Mutating a nanobody against a PIN domain protein

The target is a PIN domain-containing protein from Gammaproteobacteria: MIHFDTNALIALPHWARAGHPLVKRVVQGEAAAVCAAVWYEYLLGPLADGESELAHAFLSGRVEPMLEEDAVLGAELFNAAGRRRTLRTDALIAAAAIRAGADFVTLNVTDFQPFVVHGLRLVPASLA

The starting binder is a nanobody: QVQLVETGGGLVQAGGSLRLSCAASGRAHNLLVMAWFRQAPGTEREFVALIFIDGDTDYADSVKGRFVISRDNDKNMAYLQMNSLKSEDTAIYYCGADVSSSGGTGRLESEYDYWGQGTQVTVSS

Folding the sequences together gives this model.
């Protein structure tokens, strides 16, 4: 299972053209998903015509709901990382990825690094 | 809306170096590509360098090996390190950004949705 952050989802058309290993894993049958918070951020755009439909198809429609347990863990992650306001959404996204037991793909590794000690599995996007 | 602001231009002697910065504000987290173009008097705007959100780069042949593009996604910044400057590098340098997927190479001015005001680079002998 691979969970994508918003910036990784934006990079997907470029990665697909380049034959990126993460795209190959999904094409070969590994499940790919985002949480609803990521999908919301992605849809804020701007997006090209048809871009969201292609992303949704790549995910096989796997936009995972946010659950009460994501709020509980997300708050714990946020508080443990120093309560920086810019991490509020990132903490929720990380909580959903941890619950899914997913490899988490982001281009903003610095902001997600504090969550690794709490069970987030970061996968580097470059040359992965 | 995305706004782009270039800084770091100026007068430099041939063989010298400059570092240009492009600050993106607004909804900058969706910038798939950031690029530098330049325009000398009496010419059309020409491609210099680009960088994708994941760090992949491309360069015009005329600057390859001398210029290095980079970006900081946390700060929504792109940078152009210009080394071994020549008088032919004298131009207004523009930062451009593409917020959506593109089927093109990124080398065409028409592929970019947003532009900065430009910053002057003058290389004297």
């Amino acid at each position: 299972m691979i969970h994508f952050d918003t910036n990784a989802l934006i990079a997907l058309p470029h990665w697909a053209r380049a034959g990126h290993p993460l795209v190959k894993r999904v094409v070969q049958g590994e499940a790919a998903a985002v949480c609803a918070a990521v999908w919301y951020e992605y849809l804020l755009g701007p997006l090209a015509d048809g871009e969201s439909e292609l992303a949704h198809a790549f995910l096989s429609g796997r936009v995972e709901p946010m659950l009460e347990e994501d709020a509980v863990l997300g708050a714990e992650l946020f508080n443990a990382a120093g309560r920086r306001r810019t991490l509020r959404t990132d903490a929720l996204i990380a909580a959903a990825a941890i619950r899914a037991g997913a490899d988490f793909v982001t281009l903003n590794v610095t902001d997600f690094q504090p969550f690794v000690v709490h069970g987030l599995r970061l996968v580097p996007a470059s040359l992965a | 809306q995305v706004q782009l602001v270039e800084t770091g231009g100026g007068l430099v002697q041939a063989g010298g170096s400059l570092r240009l910065s492009c600050a993106a504000s607004g909804r900058a987290h969706n910038l798939l590509v950031m690029a530098w173009f330049r325009q000398a008097p009496g010419t059309e705007r020409e491609f210099v360098a680009l960088i994708f959100i994941d760090g992949d780069t491309d360069y015009a042949d005329s600057v390859k090996g001398r210029f290095v593009i980079s970006r900081d996604n946390d700060k929504n910044m792109a940078y152009l390190q210009m080394n071994s400057l020549k008088s032919e590098d004298t131009a207004i340098y523009y930062c451009g950004a593409d917020v959506s997927s593109s089927g093109g190479t990124g080398r065409l001015e028409s592929e970019y949705d947003y532009w900065g005001q430009g910053t002057q680079v003058t290389v004297s002998s």

The target site combines helical residues, including Ile10, Ala11, His14, Trp15 and Arg17, with a loop from Gly45 to Ala48 and another bearing Leu107. Numbering is sequential along each chain, without an antibody scheme. All structures and binding effects here come from a predictive model, not from experiments. Each variant mutates the parent, the best binder so far.

What happens with asparagine in place of Ser101 and glutamate in place of Leu108, both in CDR3?

Prediction: The pair is tolerated, with no clear gain, so the parent stays. Ser101 meets target Pro13 and Glu51, whereas asparagine hydrogen-bonds to target Arg17, perhaps an even trade. Binder position 108 has no lasting contact either way.

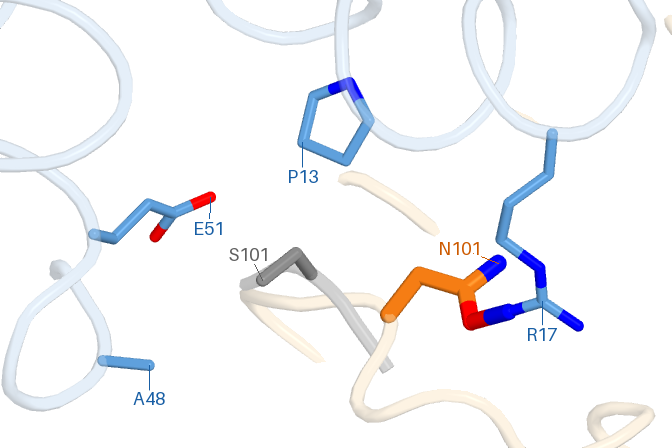
Asparagine in place of Ser101 near target Pro13, Arg17 and Glu51, with old side chains gray, new ones orange and target residues blue. These views use one predicted model apiece and draw its polar contacts as dashes; some don't hold up in repeat predictions, and the text doesn't count them.

What about leucine in place of Asn30 in CDR1 and serine in place of Phe52 in CDR2?

Prediction: Binding weakens, and the model cannot place the variant reliably. Asn30 hydrogen-bonds to the target's Gly45 backbone, which a leucine side chain cannot do, and Phe52 rests against target His14. Either mutation could be responsible.

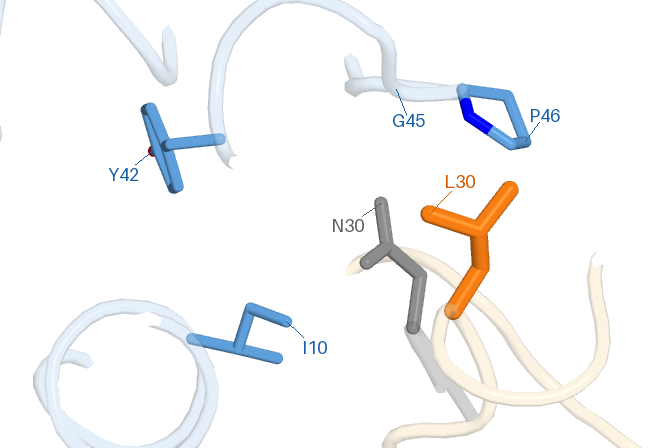
Leucine in place of Asn30, overlaid on the parent's pose, near target Ile10 and Gly45.

How does CDR1 take glutamate in place of Arg27 and isoleucine in place of Asn30?

Prediction: This variant is less likely to bind, and its position is uncertain. Arg27 donates hydrogen bonds to the target backbone at Leu44 and Gly45. Neither new side chain is suited to donating such bonds, which may contribute.

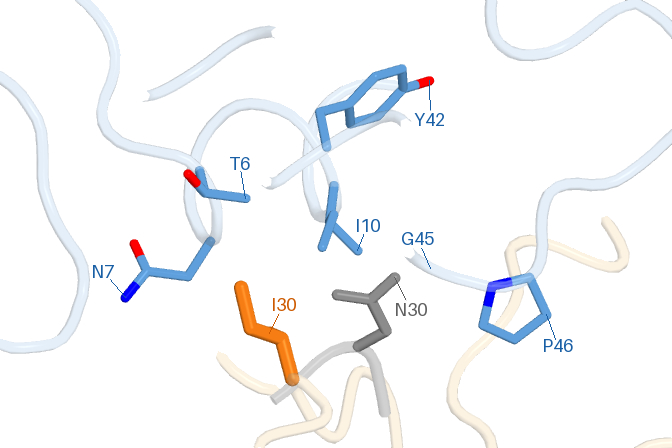
Isoleucine in place of Asn30 near target Ile10, Tyr42 and Gly45.

What follows from isoleucine in place of Arg27 and asparagine in place of Ser101?

Prediction: Binding strengthens, and this variant becomes the parent. Ile27 gives up arginine's hydrogen bonds for nonpolar contact with target Pro46, while binder Ala28 now bonds backbone to backbone with target Gly45. Asn101 lies against target Pro13 and Leu54. The main chain may be taking over arginine's role, though neither mutation is tested alone.

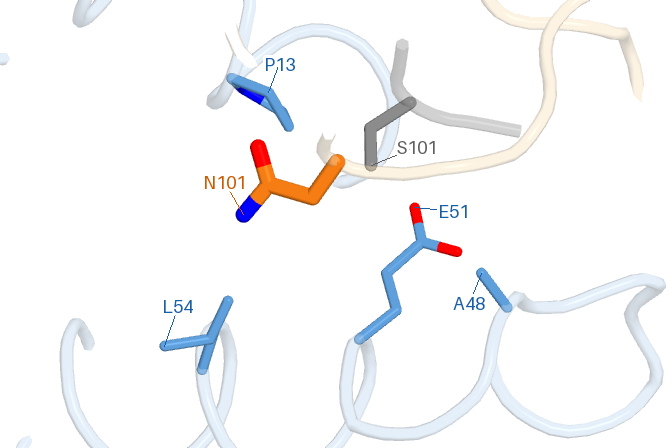
Asparagine in place of Ser101 near target Pro13, Glu51 and Leu54.

What if CDR1 has phenylalanine in place of Leu32, and CDR3 leucine in place of Asn101?

Prediction: The pair is damaging. The binder sits differently: position 32 loses target Ile10, and Leu101 reaches target Ala16, Lys24 and Val27. These new contacts apparently do not make up for the old arrangement.

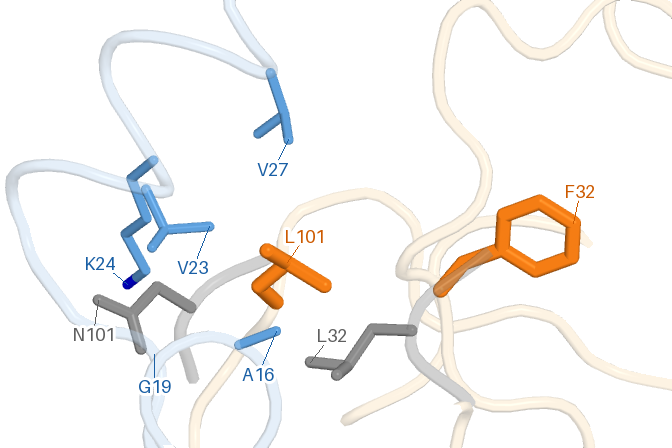
Leucine in place of Asn101 and phenylalanine in place of Leu32, with the parent overlaid on the variant's pose, near target Ala16, Lys24 and Val27.

How about phenylalanine in place of Leu32, isoleucine in place of Gly103 and tyrosine in place of Gly104?

Prediction: Binding weakens sharply, with no dependable placement. Both CDR3 glycines hydrogen-bond to target Arg17 through their backbones. Large side chains might disturb that loop, or phenylalanine might fit poorly beside target Ile10.

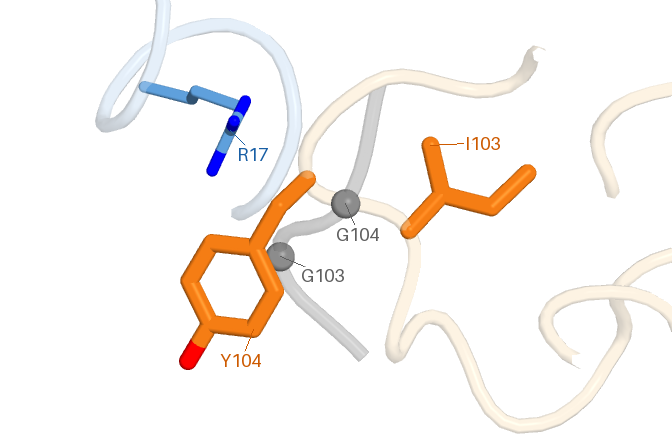
Tyrosine in place of Gly104 and isoleucine in place of Gly103, overlaid on the parent's pose, near target Arg17.

What comes of isoleucine in place of Leu32 and tyrosine in place of Asp54 in CDR2?

Prediction: The variant is far less likely to bind, and the model settles on no clear complex. Asp54 hydrogen-bonds to target Trp15 beside Leu107, where tyrosine may be too large. Isoleucine also reshapes the side chain facing target Ile10.

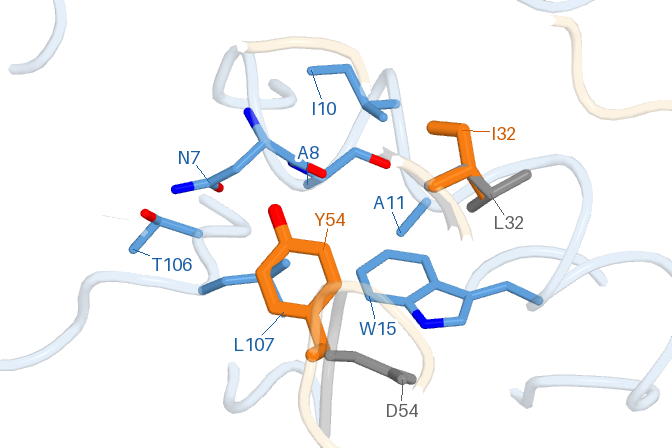
Tyrosine in place of Asp54 and isoleucine in place of Leu32, overlaid on the parent's pose, near target Ile10, Trp15 and Leu107.

What about glycine in place of Asn30, valine in place of Leu31 and proline in place of Gly104?

Prediction: The trio is advantageous and gives the next parent. Gly30 and Val31 only graze target Ile10, and Pro104 loses glycine's hydrogen bond to target Arg17. However, binder His29 shifts from target Ile10 and Tyr42 to Thr6 and Glu41, and Asp54 gains packing against target Trp15. The benefit may be indirect, through loop shape.

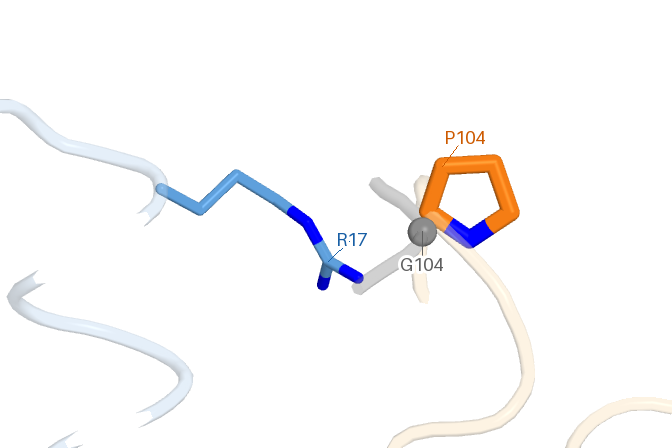
Proline in place of Gly104 near target Arg17.

How does the binder fare with aspartate in place of Gly30, phenylalanine in place of Leu32 and leucine in place of Ile53?

Prediction: The combination is highly damaging and leaves the binding position unresolved. In the parent all three positions border target Ile10, and Ile53 of CDR2 also contacts target Asn7, Ala11 and Leu107. Added charge or altered shape could upset this largely nonpolar patch.

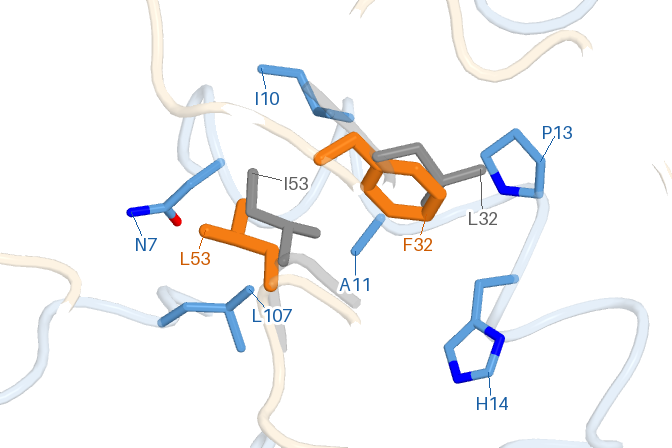
Leucine in place of Ile53 and phenylalanine in place of Leu32 near target Ile10, Ala11 and Leu107.

What happens with leucine in place of Phe52 and valine in place of Ile53?

Prediction: Binding becomes much weaker, with no trustworthy pose. Both side chains stay hydrophobic but shrink, plausibly covering less of target His14 and of the patch around target Ala11.

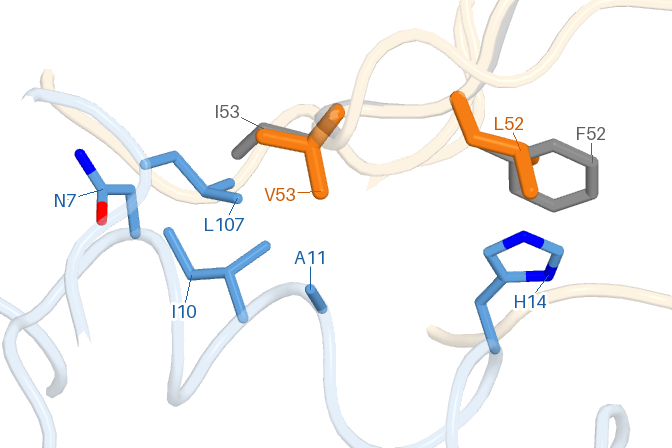
Valine in place of Ile53 and leucine in place of Phe52, overlaid on the parent's pose, near target Ala11, His14 and Leu107.

And with valine in place of His29 and tyrosine in place of Phe52?

Prediction: The variant is much less likely to bind, and cannot be docked with confidence. Valine removes the polar ring lying against target Thr6 and Glu41, while tyrosine adds a hydroxyl to the ring at target His14. Their effects cannot be separated.

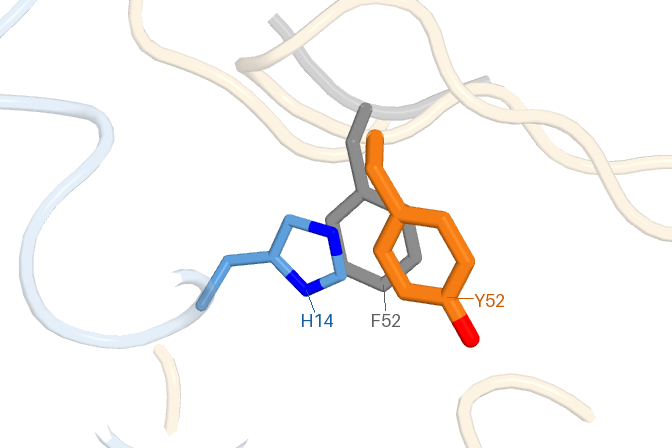
Tyrosine in place of Phe52, overlaid on the parent's pose, near target His14.

What does CDR3 make of serine in place of Asp98 and proline in place of Val99?

Prediction: Binding strengthens, and both mutations pass into the parent. Val99 contacts target Pro46, whereas proline spans Pro46, Leu47 and Ala48. Binder Val31 gains target Pro46, and Leu32 sits more firmly on target Ile10 and Ala11. Proline's rigid, nonpolar ring seems to suit this loop, although Ser98, with no stable target contact, could help indirectly.

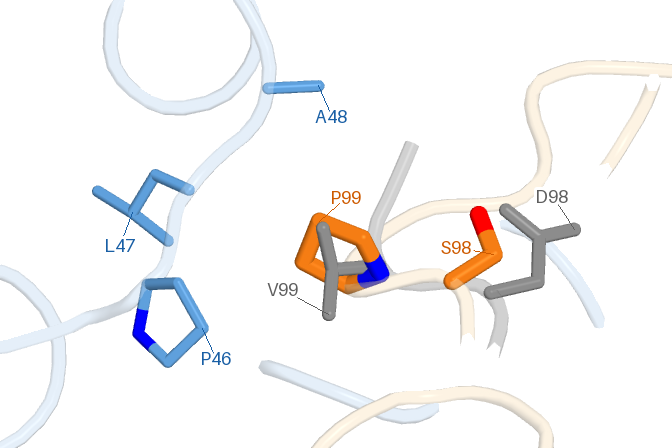
Proline in place of Val99 and serine in place of Asp98 near target Pro46, Leu47 and Ala48.

What results from leucine in place of Phe52 and glycine in place of Asp56?

Prediction: The pair is severely damaging. Leu52 still reaches target His14, but glycine loses Asp56's hydrogen bond and packing there. Binder Val31, Leu32 and Pro99 also shed contacts, suggesting that the hold on His14 steadies the wider interface.

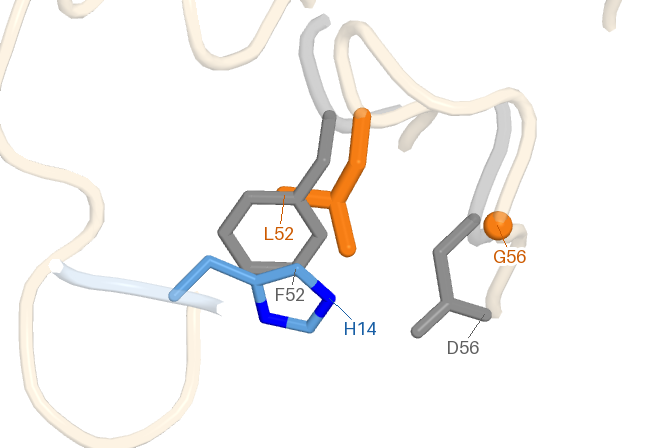
Leucine in place of Phe52 and glycine in place of Asp56 near target His14.

What about proline in place of Leu32 and leucine in place of Ile53?

Prediction: Binding weakens greatly. Both positions keep target Ile10 but lose Ala11, and binder Val31 leaves target Pro46, although Asn101 gains a hydrogen bond to the target's Ile10 backbone. Shape appears to matter here as well as hydrophobicity.

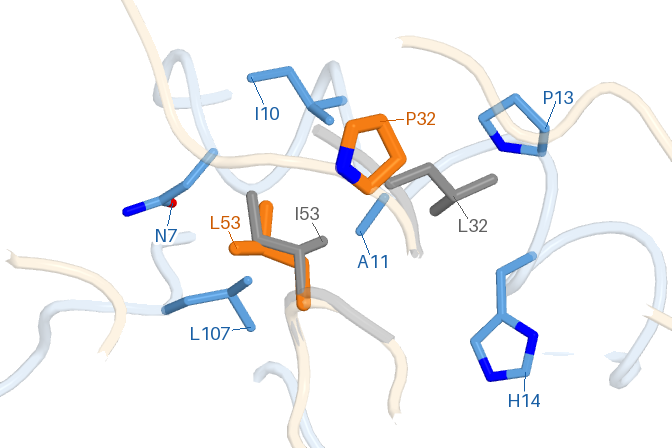
Leucine in place of Ile53 and proline in place of Leu32 near target Ile10, Ala11 and Leu107.

What follows from phenylalanine in place of His29, tyrosine in place of Phe52 and threonine in place of Asp54?

Prediction: This variant is far less likely to bind, and its placement is doubtful. The mutations alter the partners of target Glu41, His14 and Trp15 at once, including the carboxylate that bonds to Trp15, so no single cause stands out.

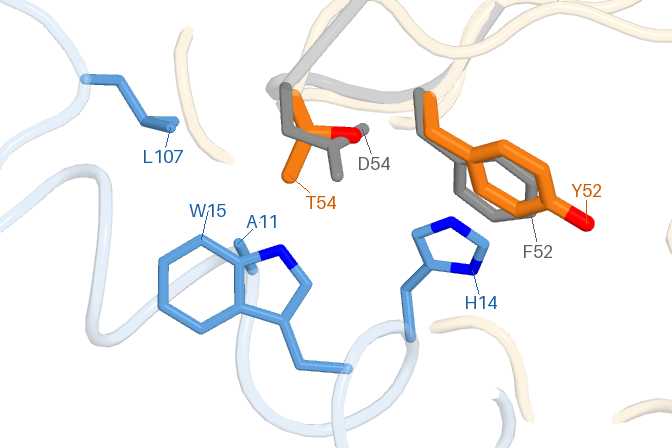
Threonine in place of Asp54 and tyrosine in place of Phe52, overlaid on the parent's pose, near target His14, Trp15 and Leu107.

The best design carries Ile27, Gly30, Val31, Ser98, Pro99, Asn101 and Pro104. It is predicted to bind far better than the start, with a confidently modelled interface: QVQLVETGGGLVQAGGSLRLSCAASGIAHGVLVMAWFRQAPGTEREFVALIFIDGDTDYADSVKGRFVISRDNDKNMAYLQMNSLKSEDTAIYYCGASPSNSGPTGRLESEYDYWGQGTQVTVSS

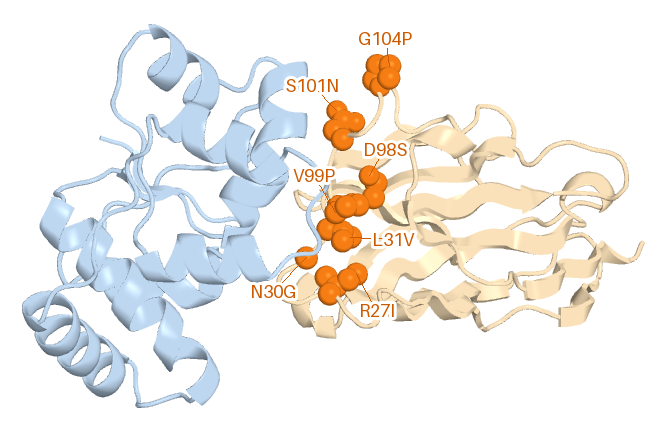
The final complex, with the target pale blue, the binder pale orange and side chains that differ from the start as orange spheres.

For this target, the predictions favor nonpolar binder residues around its Pro46 loop: Val2, Ile27, Val31 and Pro99, alongside the backbone hydrogen bond from Ala28. They favor aliphatic Leu32 and Ile53 over target Ile10 and Ala11, aromatic Phe52 and acidic Asp56 at target His14, and acidic Asp54 at target Trp15. Binder His29 lies against target Thr6, Glu41 and Leu44, while Asn101 and the Gly103 backbone hydrogen-bond to target Arg17.

The predictions argue against larger side chains at binder position 30 and against replacing residues 29, 32, 52, 53, 54 or 56, even conservatively. Because mutations always come in combinations here, these cautions are inferences rather than isolated effects.